Substitutions in an antibody Fv against a PilZ domain-containing protein

The target is a PilZ domain-containing protein from Gammaproteobacteria.

Target sequence: MQTTARQYEEKRNFIRMNVDTGITFTKMGGQERHEARCRNLSGAGMLLETKKKLSAGERLRVNIPSDGPNFSPLNATVEVIRVDAIPDLHKFIVGVVIRQIEN

Starting Fv, with heavy and light chains each numbered sequentially: VH: EVQLVESGGGLVQPGGSLRLSCAASGFTISKYDMNWVRQAPGKGLEWVGQIDSKVLEGTTHYAESVKGRFTISRDDSKNSLYLQMNSLKTEDTAVYYCARLNTDPFGAKSYWGQGTTVTVSS VL: DIVMTQTPLSLSVTPGQPASISCKSSQSLQYFDDINYLNWVLQKPGQSPQRLIYEASNRDSGVPDRFSGSGSGTDFTLKISRVEAEDVGVYYCMQSYSLPTFGQGTKLEIK

Co-folded model of the target and the binder:
């Protein structure tokens, strides 16, 4: 659990190549799939862009598909910590913290 | 090898229309936000507009100076980006660049085309 | 729109001497991920623009290590430790925090 940030940073460096940044997610307890773009990965979280309105405190299951022959898909449970609604851009900027990465 | 190649520039009178094309190779254009940037003679770079990646439904955004007159579109089957310019003004005279400006979350490379020149003159 | 202000707008440097260019944004370019969405772009004479630095301090592939970027939040600096003749051109800062905007440009010349 504590090594999640280190594992995440290692995967971030590995992913920085020509990887498709589109992701899918579902709310915990929900089944509807939604799309987002991953704007950045940091040691502790992700910055996402999505059309789906979210709220701080929500938990999401996220999947980042792999496009490269040397990369595995990333599946993670994340928690929304911040949402910036940007009406002129017709999207939300969503900050999430990675709570668990699945192998 | 990644390439962006603009075409369709030329001389046009004020009030006229022109359509620029940008052919992309070496990457799938719909996976990225794509931008038009222009540079008036002797001036700096000015962002013109953006079309979002397909994941964000291809939403378009425009600088206030061109809003309502310019339209960005993308043809995924041709891997090409377009800029339709209507009601052209002399201040639209510039070299127009097609660019992937790296607003991507993973620090992917940035690419610019060679530009195409638009001259709006009587 | 996020306004990007560069200083100086023109810079004349003796070969082998350092150069420094400042860029200030009208708002922070950091999200809560501590990443600064600030880029440096060089346009050499007669060429298309090309990115040198992304995320404030990361050099693109092939960019010489005499180029370095620093700063955070609203204040950023590009330094060239030893200017060479090939470094002439116009340097722009560009934010990728939101819809892109550019600084006015800094023209670097060799004296």
């Amino acid at each position: 659990m504590q090594t999640t940030a280190r594992q995440y940073e290692e995967k971030r460096n590995f992913i920085r190549m020509n990887v498709d940044t589109g992701i899918t997610f579902t709310k915990m307890g929900g089944q509807e799939r939604h799309e987002a773009r991953c704007r950045n990965l940091s040691g502790a979280g992700m910055l996402l862009e999505t059309k789906k309105k979210l709220s701080a405190g929500e938990r999401l299951r996220v999947n980042i598909p792999s496009d490269g022959p040397n990369f595995s898909p990333l599946n993670a449970t994340v928690e929304v910590i911040r949402v910036d609604a940007i009406p002129d851009l017709h999207k939300f900027i969503v900050g999430v913290v990675i709570r668990q990465i699945e192998n | 090898e990644v390439q962006l190649v603009e075409s369709g520039g030329g001389l046009v009178q004020p009030g006229g229309s022109l359509r620029l094309s940008c052919a992309a190779s070496g990457f799938t254009i719909s996976k990225y936000d794509m931008n038009w940037v222009r540079q008036a003679p002797g001036k700096g770079l000015e962002w013109v507009g953006q079309i979002d990646s397909k994941v964000l439904e291809g939403t378009t955004h425009y600088a206030e100076s061109v809003k309502g007159r310019f339209t960005i579109s993308r043809d995924d089957s041709k891997n090409s980006l377009y800029l339709q310019m209507n009601s052209l003004k002399t201040e639209d005279t510039a070299v127009y660049y097609c660019a992937r400006l790296n607003t991507d979350p993973f620090g992917a490379k940035s690419y610019w085309g060679q530009g195409t020149t638009v001259t709006v003159s009587s | 729109d996020i306004v990007m202000t560069q200083t100086p707008l023109s810079l004349s440097v003796t070969p082998g001497q350092p150069a420094s260019i400042s860029c200030k944004s009208s708002q922070s370019l950091q999200y809560f991920d501590d990443i600064n969405y600030l880029n440096w772009v060089l346009q050499k004479p007669g060429q298309s623009p090309q990115r040198l630095i992304y995320e404030a301090s990361n050099r693109d592939s092939g960019v010489p290590d005499r180029f370095s970027g620093s700063g955070s939040g609203t204040d950023f600096t590009l330094k060239i430790s030893r200017v060479e003749a090939e470094d002439v051109g116009v340097y722009y800062c560009m934010q990728s925090y939101s819809l892109p905007t550019f600084g006015q440009g800094t023209k670097l010349e060799i004296k």

All structures and effects on binding described here are computed, not measured.

Step 1. Carrying light Ile35Tyr, in CDR-L1, the modelled complex appears less stable than the starting design, which remains the reference, or best design so far. The isoleucine only grazes target Arg12 and Asn40. The variant cannot be placed reliably, so the cause is unclear.

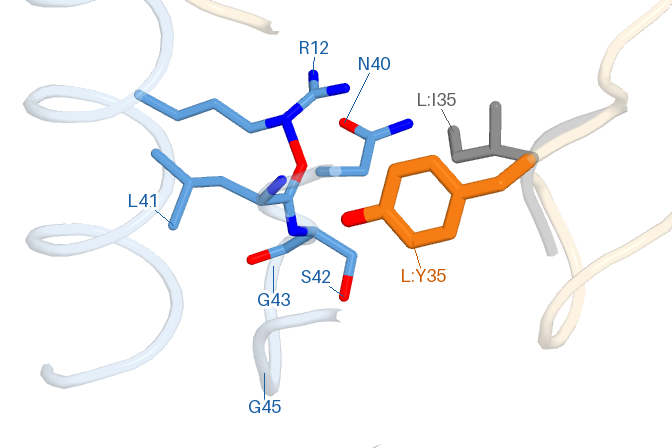
Light Ile35Tyr laid onto the earlier pose, with the old side chain gray, the new one orange, and target residues including Arg12 and Asn40 blue. Dashes in these pictures mark polar contacts in a single prediction; the text follows the consensus of the predictions, so the two can differ.

Step 2. The heavy Phe106Trp variant, altered in CDR-H3, is predicted to roughly keep its affinity. Phenylalanine rests against target Ile15, Arg16, Thr21, Cys38 and Leu41. Tryptophan retains the first two and meets target Val19, hydrogen bonding to its backbone. The exchange seems even, and the reference stands.

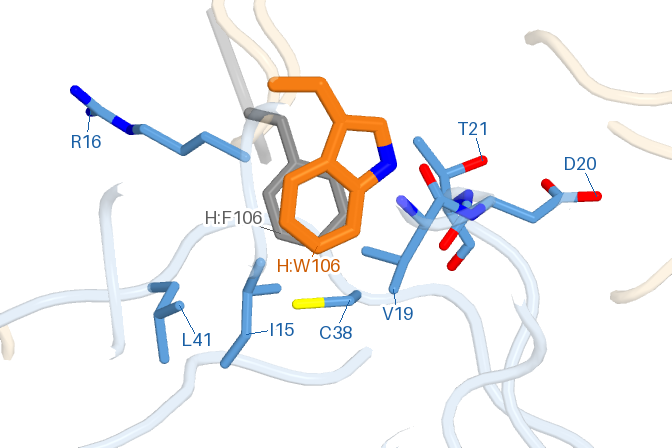
Heavy Phe106Trp with target Ile15, Arg16, Val19 and Thr21.

Step 3. The light Phe32Leu variant is expected to bind the target far worse. This CDR-L1 ring lies against target Leu47, Ile81, Arg82 and Gly95, a largely nonpolar patch. Leucine may cover it less well in this design, though there is no dependable structure to check.

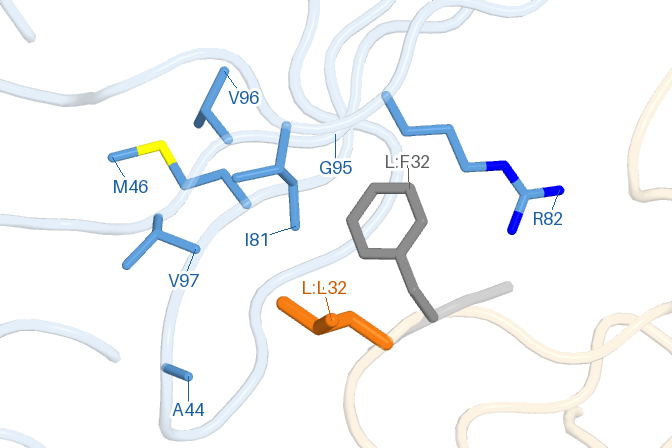
Light Phe32Leu with target Ile81, Arg82 and Gly95.

Step 4. For heavy Lys31Arg with light Glu55Trp, the direction of predicted binding is downward. The CDR-H1 lysine brushes target Asp20, Thr21, Arg37 and Asp67, and the CDR-L2 glutamate just reaches target Arg16 and Asn40. One substitution preserves charge and the other trades it for bulk, but the new pose is uncertain and neither can be singled out.

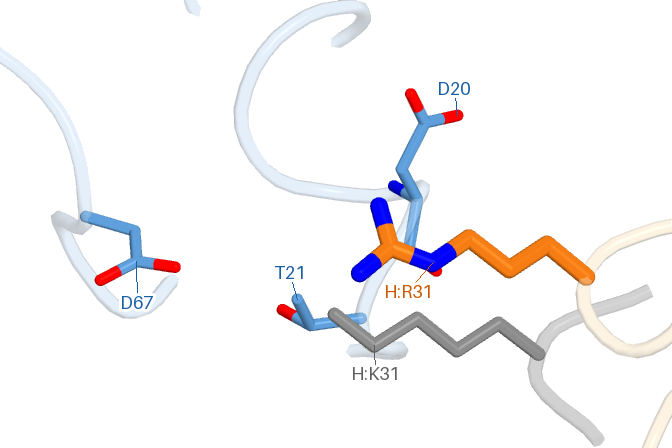
Heavy Lys31Arg with target Asp20, Thr21 and Asp67.

Step 5. Next come heavy Leu56Arg and light Asp33Arg, and the result is computed to be a much looser binder than the reference. The CDR-H2 leucine sits against target Arg37, Glu49 and Thr50, while the CDR-L1 aspartate skims target Asn40, Ser42 and Leu47. Added positive charge may suit this arginine-bearing surface poorly, but no reliable pose supports that inference.

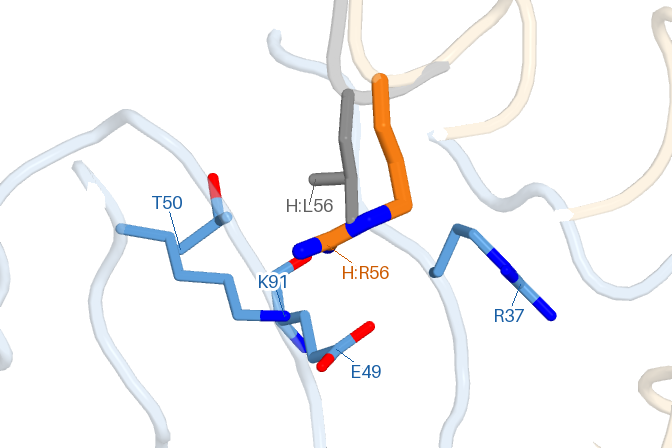
Heavy Leu56Arg laid onto the earlier pose, with target Arg37, Glu49, Thr50 and Lys91.

Step 6. Once heavy Phe106Lys and light Leu99Pro are introduced, the modelled binder is neither appreciably tighter nor weaker. Lysine gives up most of the ring's partners but keeps target Arg16, meets Asp20 and forms a salt bridge with Asp67. In CDR-L3, proline touches target Leu89 as leucine does, and nearby light Tyr97 gains a hydrogen bond to target Asp84. Gains may offset losses, and neither substitution is kept.

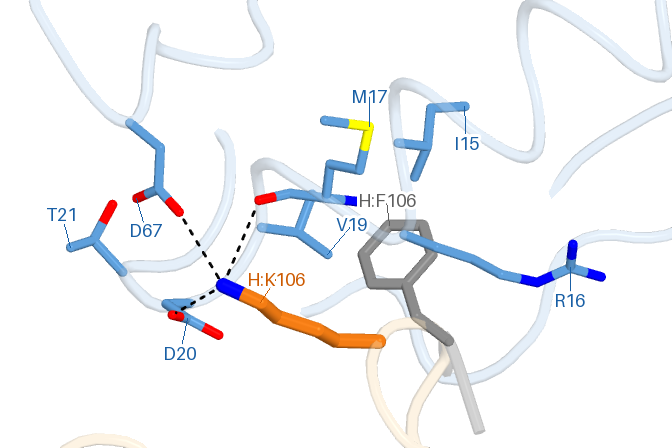
Heavy Phe106Lys with target Arg16, Asp20 and Asp67.

Step 7. With heavy Thr59Asn and heavy Pro105Tyr, the predicted complex appears far less stable than the reference. The CDR-H2 threonine hydrogen bonds to target Lys51, and the CDR-H3 proline fits against target Cys38, Arg39 and Asn40. A broken bond or a reshaped loop could each be costly, but the variant's geometry is unresolved.

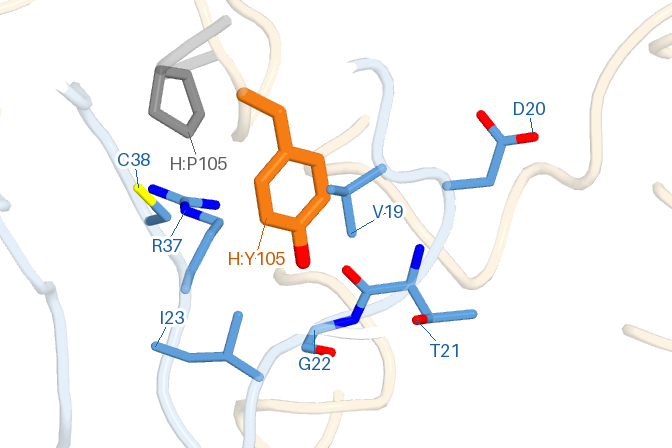
Heavy Pro105Tyr with target Asp20, Thr21, Arg37 and Cys38.

Step 8. The variant with heavy Asp33Ser and light Phe32Pro loses a great deal of predicted affinity. Serine cannot reproduce the CDR-H1 aspartate's salt bridge to target Arg37. Proline removes the aromatic ring from the target's Leu47 patch and constrains the backbone. Either could matter, and no trustworthy pose emerges.

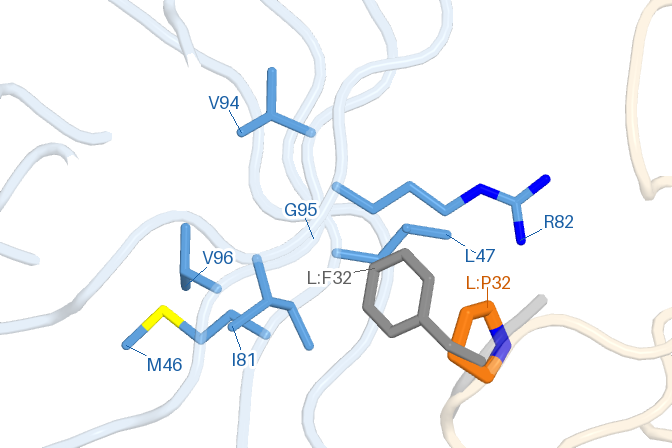
Light Phe32Pro laid onto the earlier pose, with target Leu47, Ile81, Arg82 and Gly95.

Step 9. The light Glu55Gln variant is expected to bind about as well as the reference and is not retained. Glutamate's faint contacts with target Arg16 and Asn40 give way to no steady contact. Among other shifts, heavy Tyr32 gains a hydrogen bond to target Asp20 while light Tyr37 loses one to target Asn40, perhaps cancelling out.

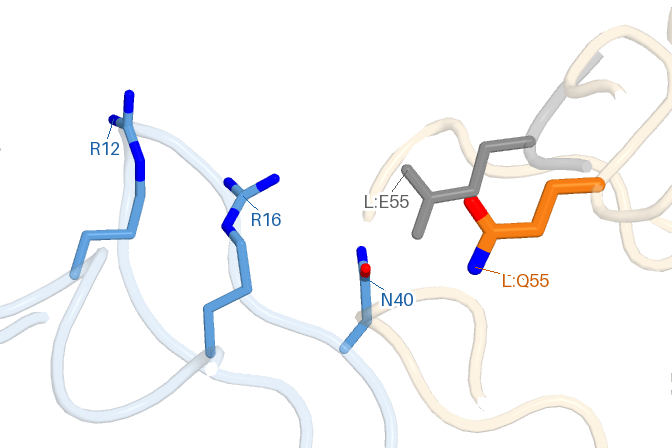
Light Glu55Gln with target Arg12, Arg16 and Asn40.

Step 10. For heavy Phe106Met, predicted binding moves upward, and this variant becomes the reference. Of the ring's partners, the flexible methionine keeps only target Arg16, and light Phe32 loses touch with target Ile81. These contacts do not explain the gain.

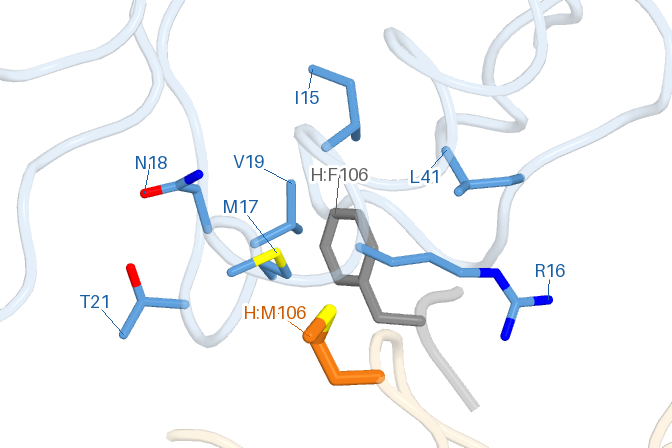
Heavy Phe106Met with target Ile15, Arg16, Thr21 and Leu41.

Step 11. Light Phe32Leu is now evaluated alongside the retained heavy Met106, and the result is modelled as a far looser binder. Here phenylalanine covers target Leu47, Arg82, Val94 and Gly95. The leucine variant cannot be positioned with confidence, but the result suggests that this setting also favors the ring.

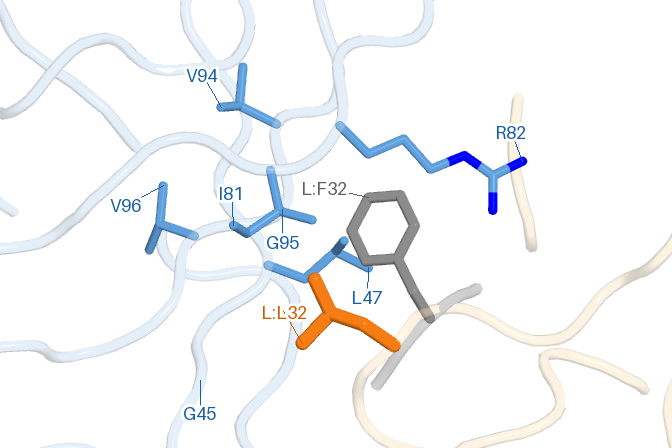
Light Phe32Leu with target Leu47, Arg82, Val94 and Gly95.

Step 12. Once heavy Glu57Asp and light Phe32Leu are introduced, the binder is predicted to become much weaker. The CDR-H2 glutamate leans on target Lys51, and aspartate has the same charge with less reach. The new contacts are unknown, but step 11 shows that replacing the light-chain ring is enough for a large loss.

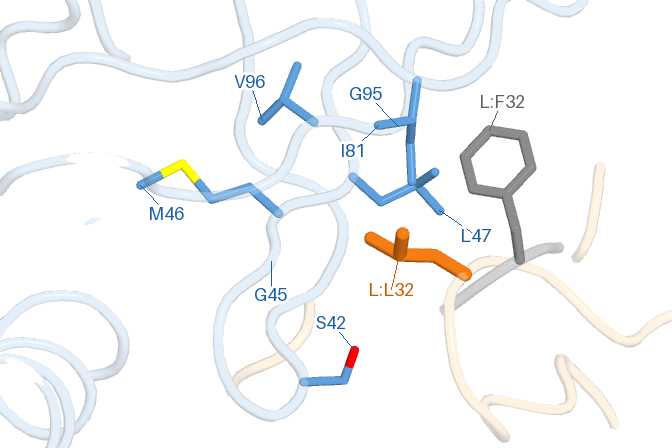
Light Phe32Leu with target Met46, Leu47, Ile81 and Gly95.

Step 13. Carrying light Ser98Leu, in CDR-L3, the computed complex appears about as stable as the reference, which stays. Serine grazes target Leu89, and leucine only grazes target Ile86 and Ile93, so its added nonpolar surface probably goes largely unused. Heavy Asp52 gains a salt bridge to target Lys91, while light Phe32 loses target Arg82.

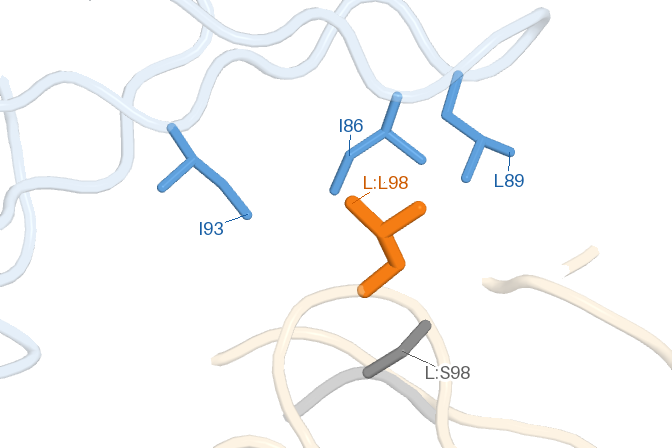
Light Ser98Leu with target Ile86, Leu89 and Ile93.

Step 14. The light Tyr37Gln variant gains greatly in predicted affinity and becomes the reference, keeping heavy Met106. In the outgoing reference, this CDR-L1 tyrosine hardly reaches target Arg39, Asn40 and Leu47. Glutamine, whose amide oxygen is a good acceptor, hydrogen bonds to that arginine, while the backbones of light Ser96 and Tyr97 release it. Light Phe32 gains a backbone hydrogen bond to target Asp84, light Tyr97 meets target Ile86, and heavy Leu56 meets target Lys51. Such scattered changes suggest that the slimmer side chain lets the Fv settle differently.

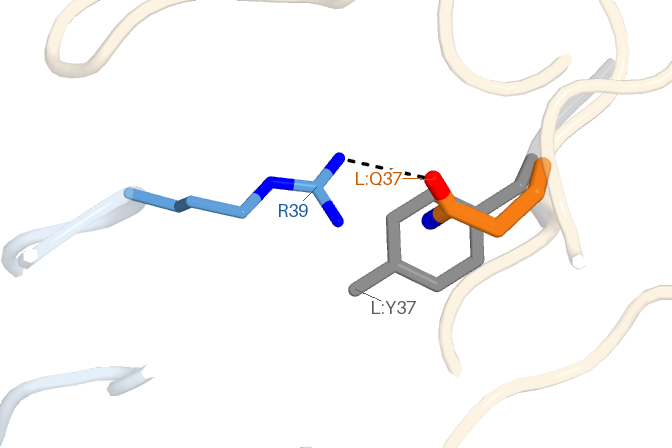
Light Tyr37Gln with target Arg39, the old binder laid onto the new pose.

Step 15. The heavy Glu57Trp variant is expected to bind worse. Both side chains lie against target Lys51, but tryptophan offers no complementary charge, a plausible cost. Heavy Leu56 also loses contact with that lysine, and heavy Tyr32 loses a hydrogen bond to target Asp20.

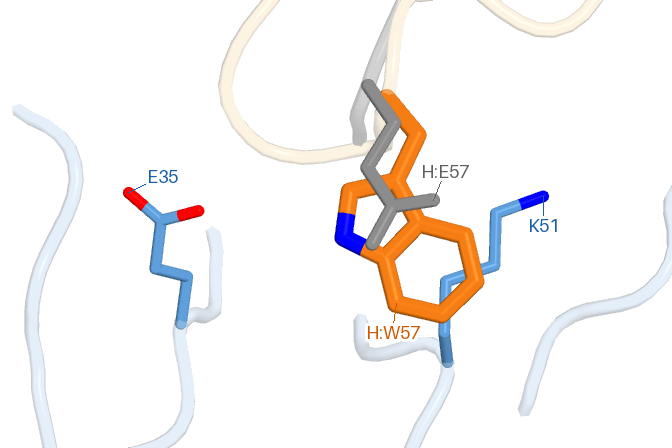
Heavy Glu57Trp with target Glu35 and Lys51.

Step 16. For light Phe32Ile with light Tyr97Asn, computed binding turns sharply downward. The phenylalanine now spans target Leu47, Arg82 to Asp84 and Ile93 to Gly95. Isoleucine keeps only target Leu47 and Arg82, without the backbone hydrogen bond. In CDR-L3, asparagine scarcely reaches target Ile86, on which tyrosine rests. Packing thins at both sites, so neither alone takes the blame.

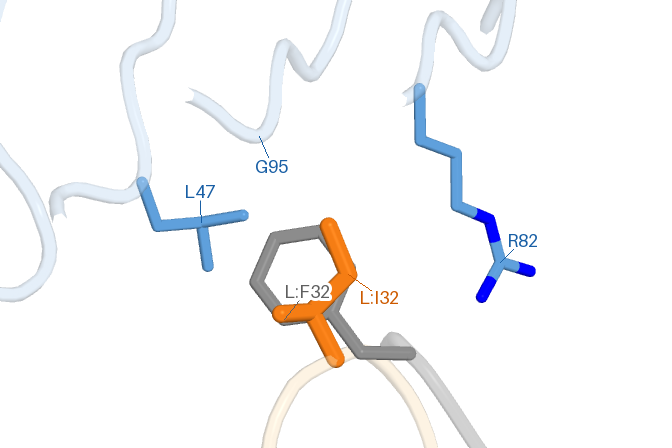
Light Phe32Ile with target Leu47, Arg82 and Gly95, the old binder laid onto the new pose.

Step 17. Under evaluation are heavy Asp104Phe and light Phe32Leu, and the result is predicted to be a tighter binder, becoming the reference. The CDR-H3 aspartate only skirts target Arg37 and Arg39, whereas phenylalanine lies against both and Cys38, and aromatic faces often pair well with arginine. Leucine preserves nearly all of light Phe32's contacts, including the backbone bond to target Asp84, and adds target Leu41. Target Arg39 exchanges its hydrogen bond with light Gln37 for a salt bridge with light Glu55.

Neither substitution can be credited alone. The same leucine is very costly in steps 3 and 11, so its acceptance here probably depends on light Gln37, heavy Phe104 or both.

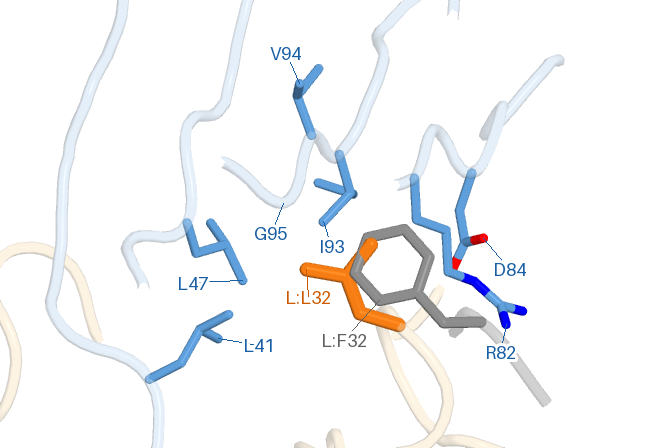
Light Phe32Leu with target Leu41, Leu47, Arg82, Asp84 and Ile93.

The best design overall is that of step 17, carrying heavy Asp104Phe and Phe106Met with light Phe32Leu and Tyr37Gln. It is predicted to bind far better than the start, and its interface is modelled with confidence.

Final sequence: VH: EVQLVESGGGLVQPGGSLRLSCAASGFTISKYDMNWVRQAPGKGLEWVGQIDSKVLEGTTHYAESVKGRFTISRDDSKNSLYLQMNSLKTEDTAVYYCARLNTFPMGAKSYWGQGTTVTVSS VL: DIVMTQTPLSLSVTPGQPASISCKSSQSLQYLDDINQLNWVLQKPGQSPQRLIYEASNRDSGVPDRFSGSGSGTDFTLKISRVEAEDVGVYYCMQSYSLPTFGQGTKLEIK

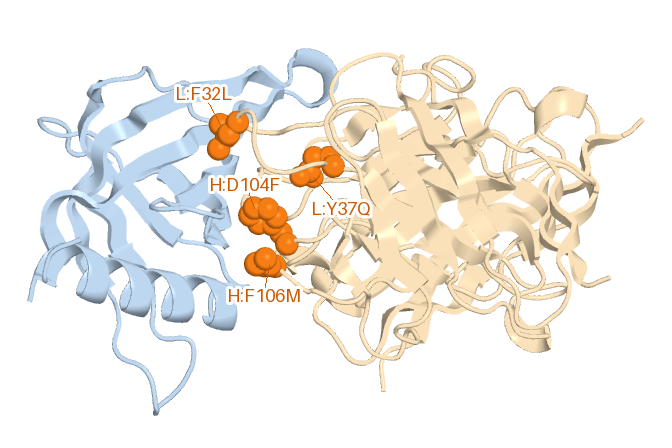
The whole final complex, with the target pale blue, the binder pale orange and side chains that differ from the start as orange spheres.

On the light chain, the predictions favor a nonpolar side chain at position 32 over the target's patch around Leu47 and Gly95. Phenylalanine serves across several backgrounds, and leucine only in the final combination. Glutamine is strongly preferred to tyrosine at light 37, although its hydrogen bond does not persist. Light Tyr31, Tyr97 and Leu99 cover target Ile86, Leu89 and Ile93 between them.

On the heavy chain, they favor methionine at 106 over phenylalanine or tryptophan, and the best combination places an aromatic ring at 104 along target Arg37 to Arg39. Around this packing, acidic side chains meet the target's positive charges: heavy Asp33 at target Arg37, heavy Asp52 and Glu57 at target Lys51, light Glu55 at target Arg39 and light Asp33 at target Arg82.

The predictions argue against tyrosine at light 35 and tryptophan at heavy 57. With less certainty, since these substitutions come in pairs, they also disfavor proline or isoleucine at light 32, added arginines at the interface, and replacing heavy Asp33, Thr59 or Pro105, or light Tyr97.